Target, a RidA family protein from Rhodovibrio: MERLRDPELDTGTTPLSHAVIDDRYVFVSGLVVADTPAAATALGDVATETQAVMTALATLLGRLDLSLAHVVRVTAHLRDLAEMPAFDRAYAAFFPNGQYPARTCVEVARLVGDCRVEITATARRH

Starting 64-residue minibinder: ETVEERAERAAEEYLEENPDIKAEPEFEEFEDKNGDIVGIFTYFPERGVLIFVDKNGKAYEIKQ

Predicted complex (target, then binder):
Amino acid sequence: MERLRDPELDTGTTPLSHAVIDDRYVFVSGLVVADTPAAATALGDVATETQAVMTALATLLGRLDLSLAHVVRVTAHLRDLAEMPAFDRAYAAFFPNGQYPARTCVEVARLVGDCRVEITATARRH
Amino acid sequence: ETVEERAERAAEEYLEENPDIKAEPEFEEFEDKNGDIVGIFTYFPERGVLIFVDKNGKAYEIKQ
Repeated sequence: MERLRDPELDTGTTPLSHAVIDDRYVFVSGLVVADTPAAATALGDVATETQAVMTALATLLGRLDLSLAHVVRVTAHLRDLAEMPAFDRAYAAFFPNGQYPARTCVEVARLVGDCRVEITATARRH
Repeated sequence: ETVEERAERAAEEYLEENPDIKAEPEFEEFEDKNGDIVGIFTYFPERGVLIFVDKNGKAYEIKQ
């Protein structure tokens, strides 16, 4: 079992690994725009936050020779479910062949860094 | 250079590197909350590859 720290994610001293990797699965910690290089420009807009978070997810998986096609489960946390249509449009752009992972999407009271979106993903390696 | 022009250039570079691609790439404008275009996705279905170009002209290759 391996633990990954992604050099492009800044989570400071928060007690997490950016991913935990076993023989079959990759468990990716919750991604918010505030931890990505896009924090200064994308924060506060559900569409740009989603784009930044999904790009960070794809980049992290790419370090393991995986892609978004390997993602089997997504949990999406939104600050406001009224924004789900905008979230869905930005999210769907990353699956142009329409092959979506299983997904749960819920409204939450707060997210780290006053973000509007957090995404947690599980990928299957094989 | 506009984001549109940069996205076209990125797509052309990818096609030059992948000359056996026959299907036309699929372009999609990406909008912020105000409806302003802040990036462009280009999808190459034969490779399962997206290229995202942001408003600063930075290109990200994203495997699908």

The site comprised target helices bearing Thr48, Gln51, Thr55, Ala90, Ala93 and Phe94, with neighboring loops, and the binder faced it with four strands. All structures and binding outcomes were computed, not measured. Every substitution was in the binder.

The first trial, p.Lys63Arg, changed a fourth-strand residue whose backbone hydrogen-bonded to that of target Leu68. The variant was predicted to bind about as well, and was not kept. Arginine only grazed target residues 65 to 68, suggesting that the lost bond mattered little.

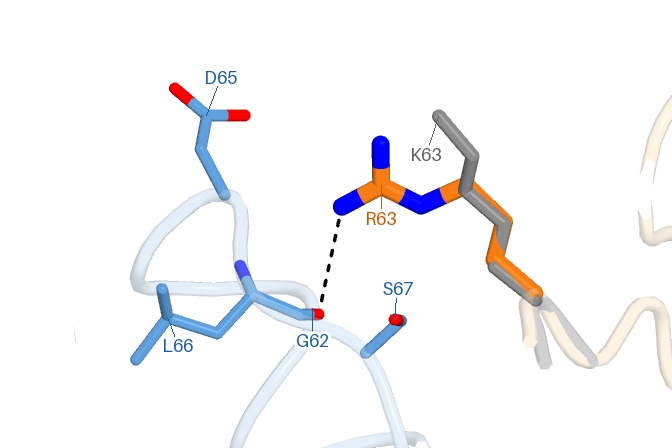
The p.Lys63Arg substitution beside target Asp65, Leu66 and Ser67, with the old side chain gray, the new one orange and the target blue. Only one of the repeated predictions is pictured each time, with dashes for its possible hydrogen bonds; the text follows the consensus of the predictions, so the two can differ.

In p.Phe30Lys/p.Phe52Pro, first-strand Phe30 had packed against target Ala47, Thr48, Gln51 and Ala90, and third-strand Phe52 against Gln51. The starting design remained by far the better predicted binder. The variant had no reliable pose: lysine may have put charge on a largely nonpolar surface, and proline, lacking an amide hydrogen, may have disrupted the strand.

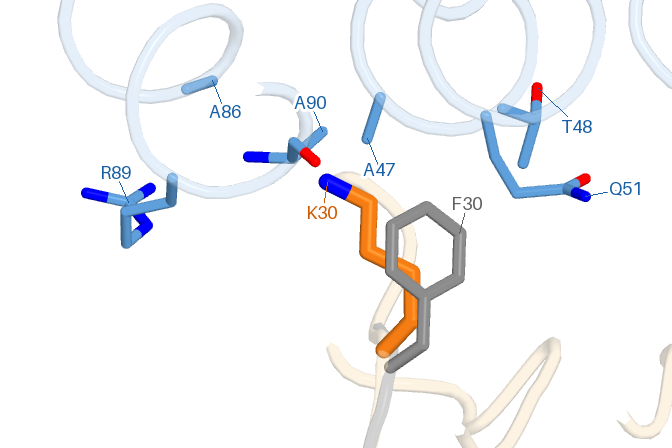
The p.Phe30Lys substitution, overlaid on the earlier pose, near target Gln51 and Ala90.

Next, p.Leu50Phe/p.Lys63His replaced a third-strand leucine resting on target Phe94 and Pro96, together with the lysine bonded to Leu68. Predicted binding was essentially unaffected, and neither substitution was kept. Phe50 retained both partners and His63 made only glancing contact, so the larger hydrophobe apparently added little.

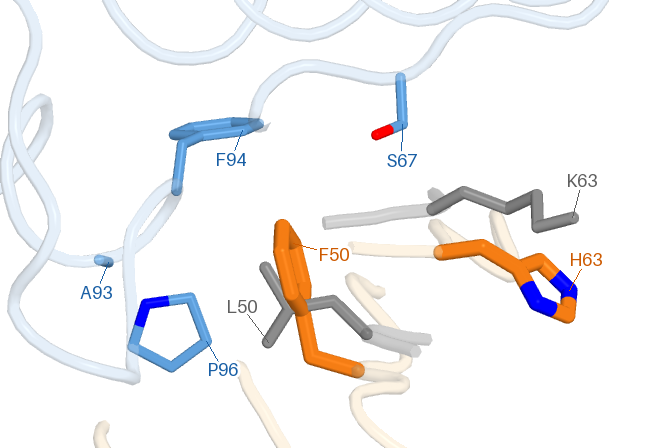
The p.Leu50Phe/p.Lys63His substitutions with target Ser67, Phe94 and Pro96.

The substitution p.Phe41Ile removed a second-strand ring lying on target Ala93 and Phe94. It appeared favorable to modelled binding and gave the best design so far. Isoleucine kept both contacts, while binder Phe30 shifted from target Ala47 and Thr48 toward Arg89 and Ala93. The smaller hydrophobe may have let the sheet settle differently.

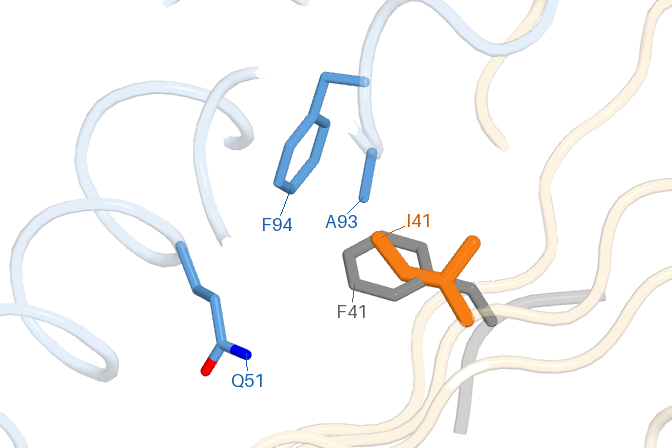
The p.Phe41Ile substitution with target Gln51, Ala93 and Phe94.

For p.Ile41Ser, which replaced that isoleucine on target Ala93 and Phe94, the computed binding outlook was negative, and Ile41 stayed. Serine made no lasting contact, and binder Leu50 lost target Pro96. A small polar group probably left the hydrophobic patch uncovered.

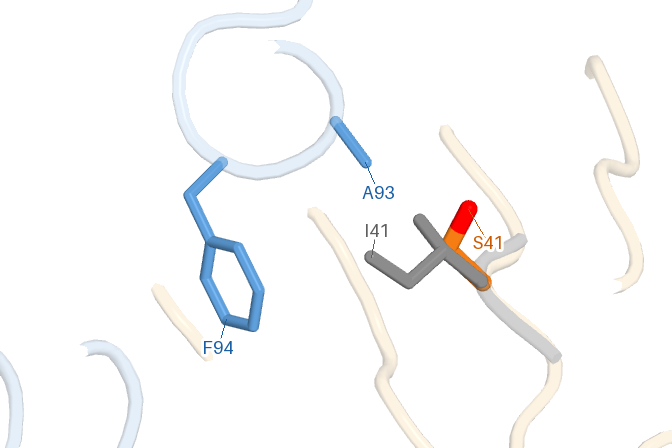
The p.Ile41Ser substitution with target Ala93 and Phe94.

With p.Asp32Gln, at a loop residue touching the like-charged target Asp45, the models showed looser binding, and Asp32 stayed. Glutamine scarcely reached Asp45, and the backbone of binder Lys33 lost its hydrogen bond to it. Those losses may have outweighed any relief of repulsion.

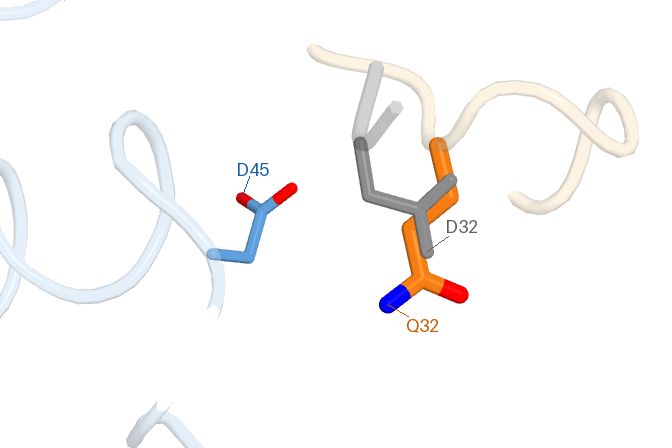
The p.Asp32Gln substitution beside target Asp45.

In p.Gly39Ser/p.Ile41Phe, second-strand Gly39 had only brushed target Gln51, while Ile41 covered Ala93 and Phe94. This variant was predicted to bind better and became the best design so far. Ser39 hydrogen-bonded to Gln51, and the restored Phe41 reached Gln51 as well as its former partners. Because the design now differed from the start only at position 39, the gain over the start belonged to serine, probably through its hydroxyl.

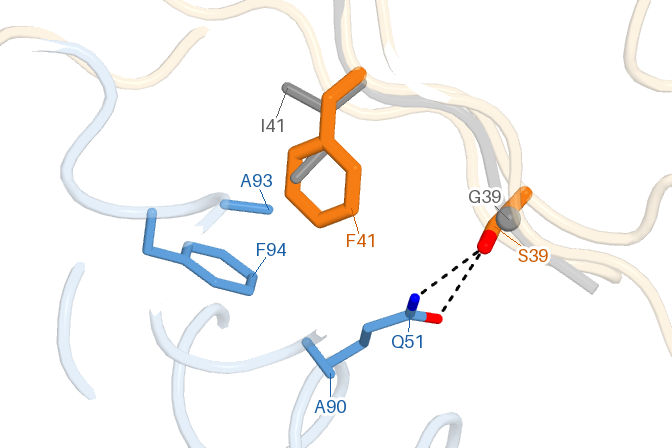
The p.Gly39Ser/p.Ile41Phe substitutions with target Gln51, Ala93 and Phe94.

The pair p.Asn56Asp/p.Gln64Leu altered two loop residues. Asn56 had hydrogen-bonded to target Thr41, while Gln64 touched target Pro96 and bonded through its backbone to Ser67 and through its side chain to the Phe94 backbone. The best design so far remained much the stronger predicted binder. Asp56 preserved its bond, but Leu64 kept only the Pro96 contact. The missing terminal bonds were a plausible cause, although the added charge could have contributed.

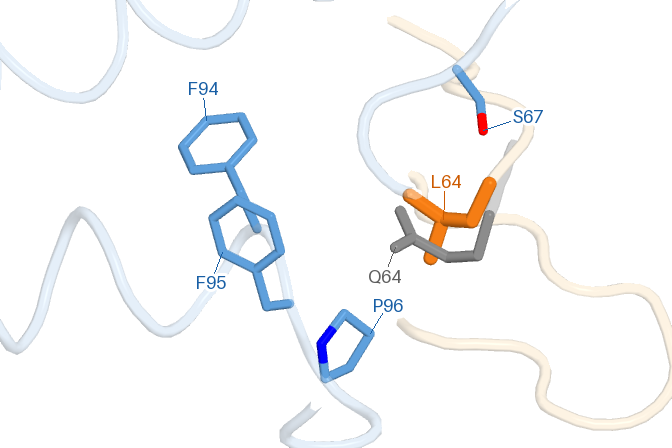
The p.Gln64Leu substitution with target Ser67, Phe94 and Pro96.

In p.Phe30Leu/p.Leu50Phe, Phe30 had lain across target Arg89, Ala90 and Ala93, and Leu50 on Phe94 and Pro96. Predicted binding suffered greatly, and the pair was dropped. Leu30 touched target Ala47, Gln51 and Ala90 instead, Phe50 kept its partners, and binder Ile62 and Gln64 lost their contacts with Phe94. The earlier tolerance of Phe50 cast suspicion on Leu30, though the background had since changed.

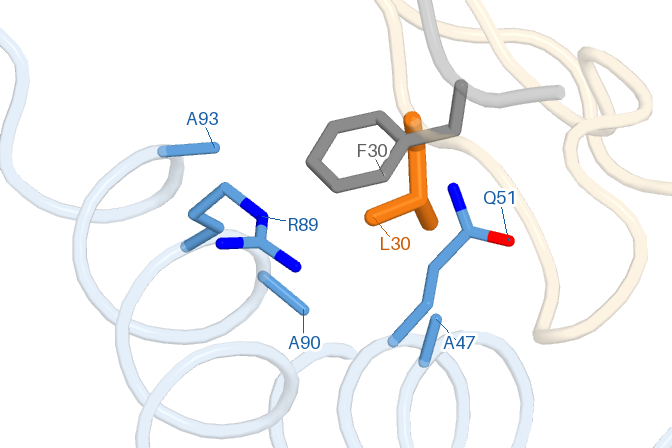
The p.Phe30Leu substitution among target Gln51, Arg89, Ala90 and Ala93.

The pair p.Phe30Tyr/p.Ser39Ile changed the ring on target Arg89, Ala90 and Ala93 and the serine bonded to Gln51. It appeared highly unfavorable to modelled binding and was discarded. No dependable pose emerged. Isoleucine could not supply serine's hydrogen bond, and either larger side chain might have crowded the interface.

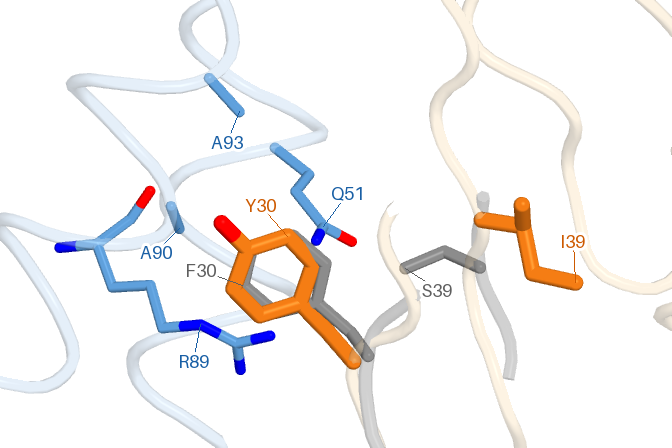
The p.Phe30Tyr/p.Ser39Ile substitutions, overlaid on the earlier pose, near target Gln51, Arg89 and Ala93.

When p.Lys63Arg was tried again, the lysine was only skimming target Ser67 and Leu68. The computed binding outlook was neutral, and lysine stayed. Arginine made the same faint contacts, consistent with a peripheral side chain.

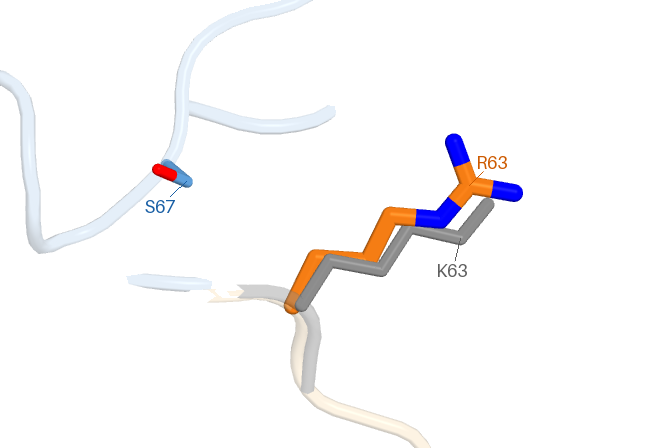
The p.Lys63Arg substitution beside target Ser67.

With p.Phe41Ile/p.Leu50Phe, replacing the ring on target Gln51, Ala93 and Phe94 and the leucine on Phe94 and Pro96, the models showed much looser binding. The variant lacked a convincing pose and was dropped. Both substitutions had been acceptable in separate designs containing Gly39, so they may have been incompatible with each other or with the packing around Ser39.

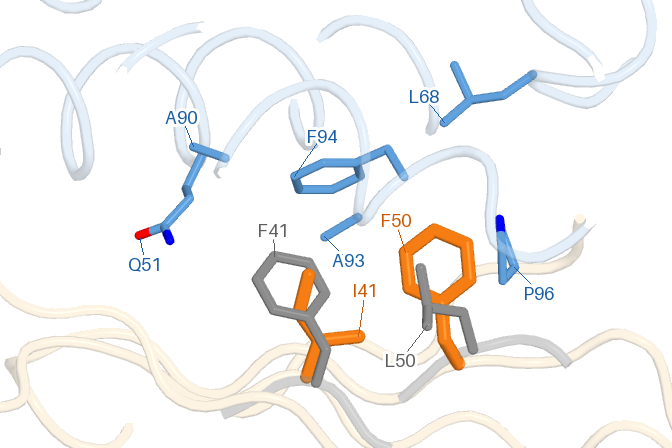
The p.Phe41Ile/p.Leu50Phe substitutions with target Gln51, Ala93, Phe94 and Pro96.

The substitution p.Phe41Tyr added a hydroxyl to the ring on target Gln51, Ala93 and Phe94. The variant was predicted to bind far worse, and Phe41 stayed. Its pose was uncertain, perhaps because this nonpolar spot offered the hydroxyl neither room nor a partner.

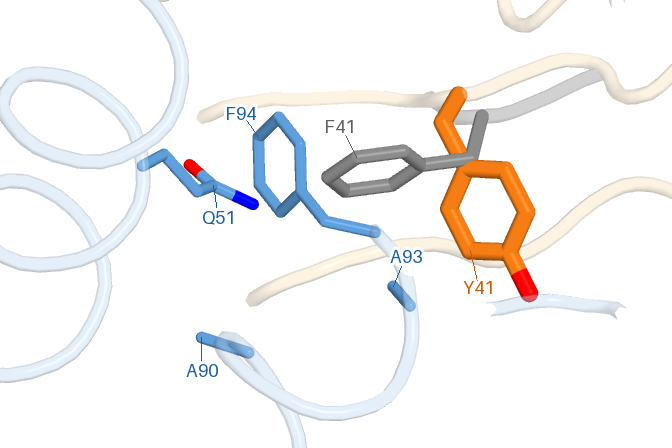
The p.Phe41Tyr substitution with target Gln51, Ala93 and Phe94.

In p.Glu28Asp/p.Glu29Lys, both first-strand residues had engaged target Arg89, Glu28 by a salt bridge and Glu29 by a backbone hydrogen bond. The best design so far was outperformed in predicted binding, and both substitutions were carried forward. Asp28 and Lys29 made the same bonds, so the contacts did not explain the gain, and neither could be credited alone.

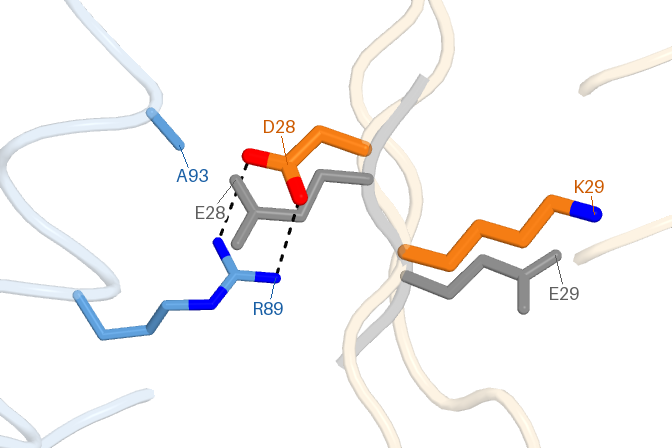
The p.Glu28Asp/p.Glu29Lys substitutions with target Arg89 and Ala93.

In p.Tyr43Gly/p.Phe52Trp, second-strand Tyr43 had rested on target Pro96, and Phe52 on Gln51. Predicted binding fell sharply, and the pair was rejected. Trp52 kept Gln51 and gained a hydrogen bond to target Thr55, but Gly43 made no stable contact, binder Leu50 lost Pro96, and binder Asn56 lost target Thr41. Uncovering the proline was a plausible cause, as was displacement by the bulky indole.

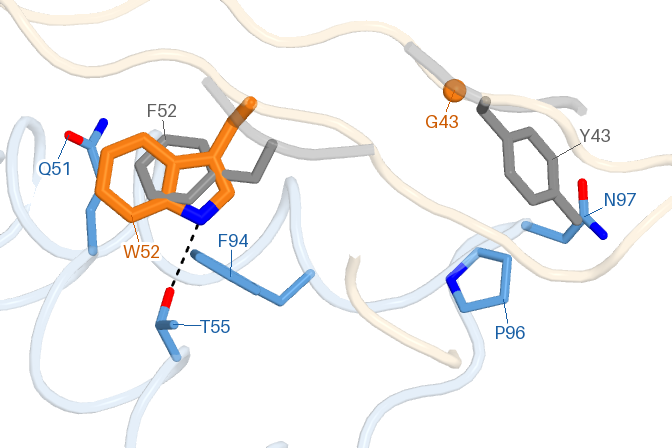
The p.Tyr43Gly/p.Phe52Trp substitutions with target Gln51, Thr55 and Pro96.

The pair p.Tyr43Phe/p.Asn56Ser changed the ring on target Pro96 and the asparagine bonded to target Thr41. It appeared inconsequential for modelled binding and was not kept. Phe43 still covered Pro96, whereas Ser56 hardly reached Thr41 and binder Lys55 lost its bond to that residue's backbone. The tyrosine hydroxyl and these loop bonds thus seemed dispensable.

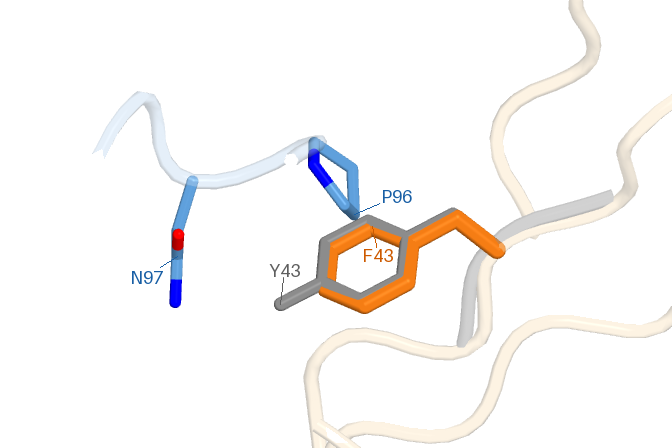
The p.Tyr43Phe substitution with target Pro96 and Asn97.

The best design overall carried p.Glu28Asp/p.Glu29Lys/p.Gly39Ser and was predicted to bind far better than the start, with a confidently modelled interface.

Final sequence: ETVEERAERAAEEYLEENPDIKAEPEFDKFEDKNGDIVSIFTYFPERGVLIFVDKNGKAYEIKQ

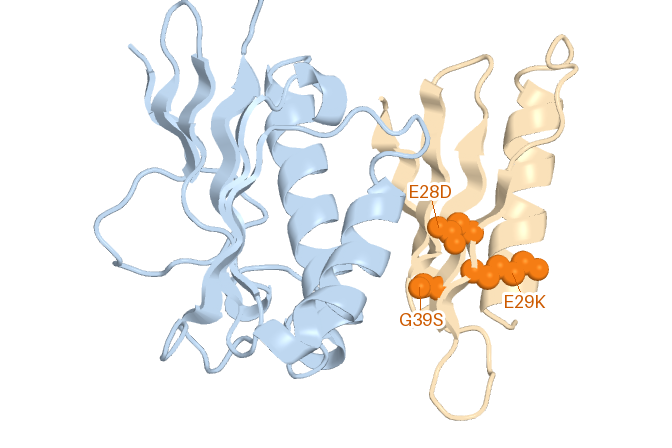
The final complex, with the target pale blue, the binder pale orange and the changed side chains as orange spheres.

The predictions favored a hydrophobic binder face over target Ala90, Ala93, Phe94 and Pro96: phenylalanine at 30 and 41, leucine at 50 and an aromatic ring at 43, with Phe52, Tyr60 and Ile62 covering target Gln51, Thr55 and Ala58. Polar contacts completed it, from binder Ser39 to target Gln51, from Asp28 and the Lys29 backbone to Arg89, and from Gln64 to Ser67 and the Phe94 backbone. Binder positions 56 and 63 appeared more permissive. The models disfavored hydroxyl-bearing residues at 41, glutamine at 32, and every paired substitution that removed Phe30, Phe52, Ser39 or Gln64. They also cautioned against assuming that hydrophobic replacements tolerated separately would fit together in a changed background.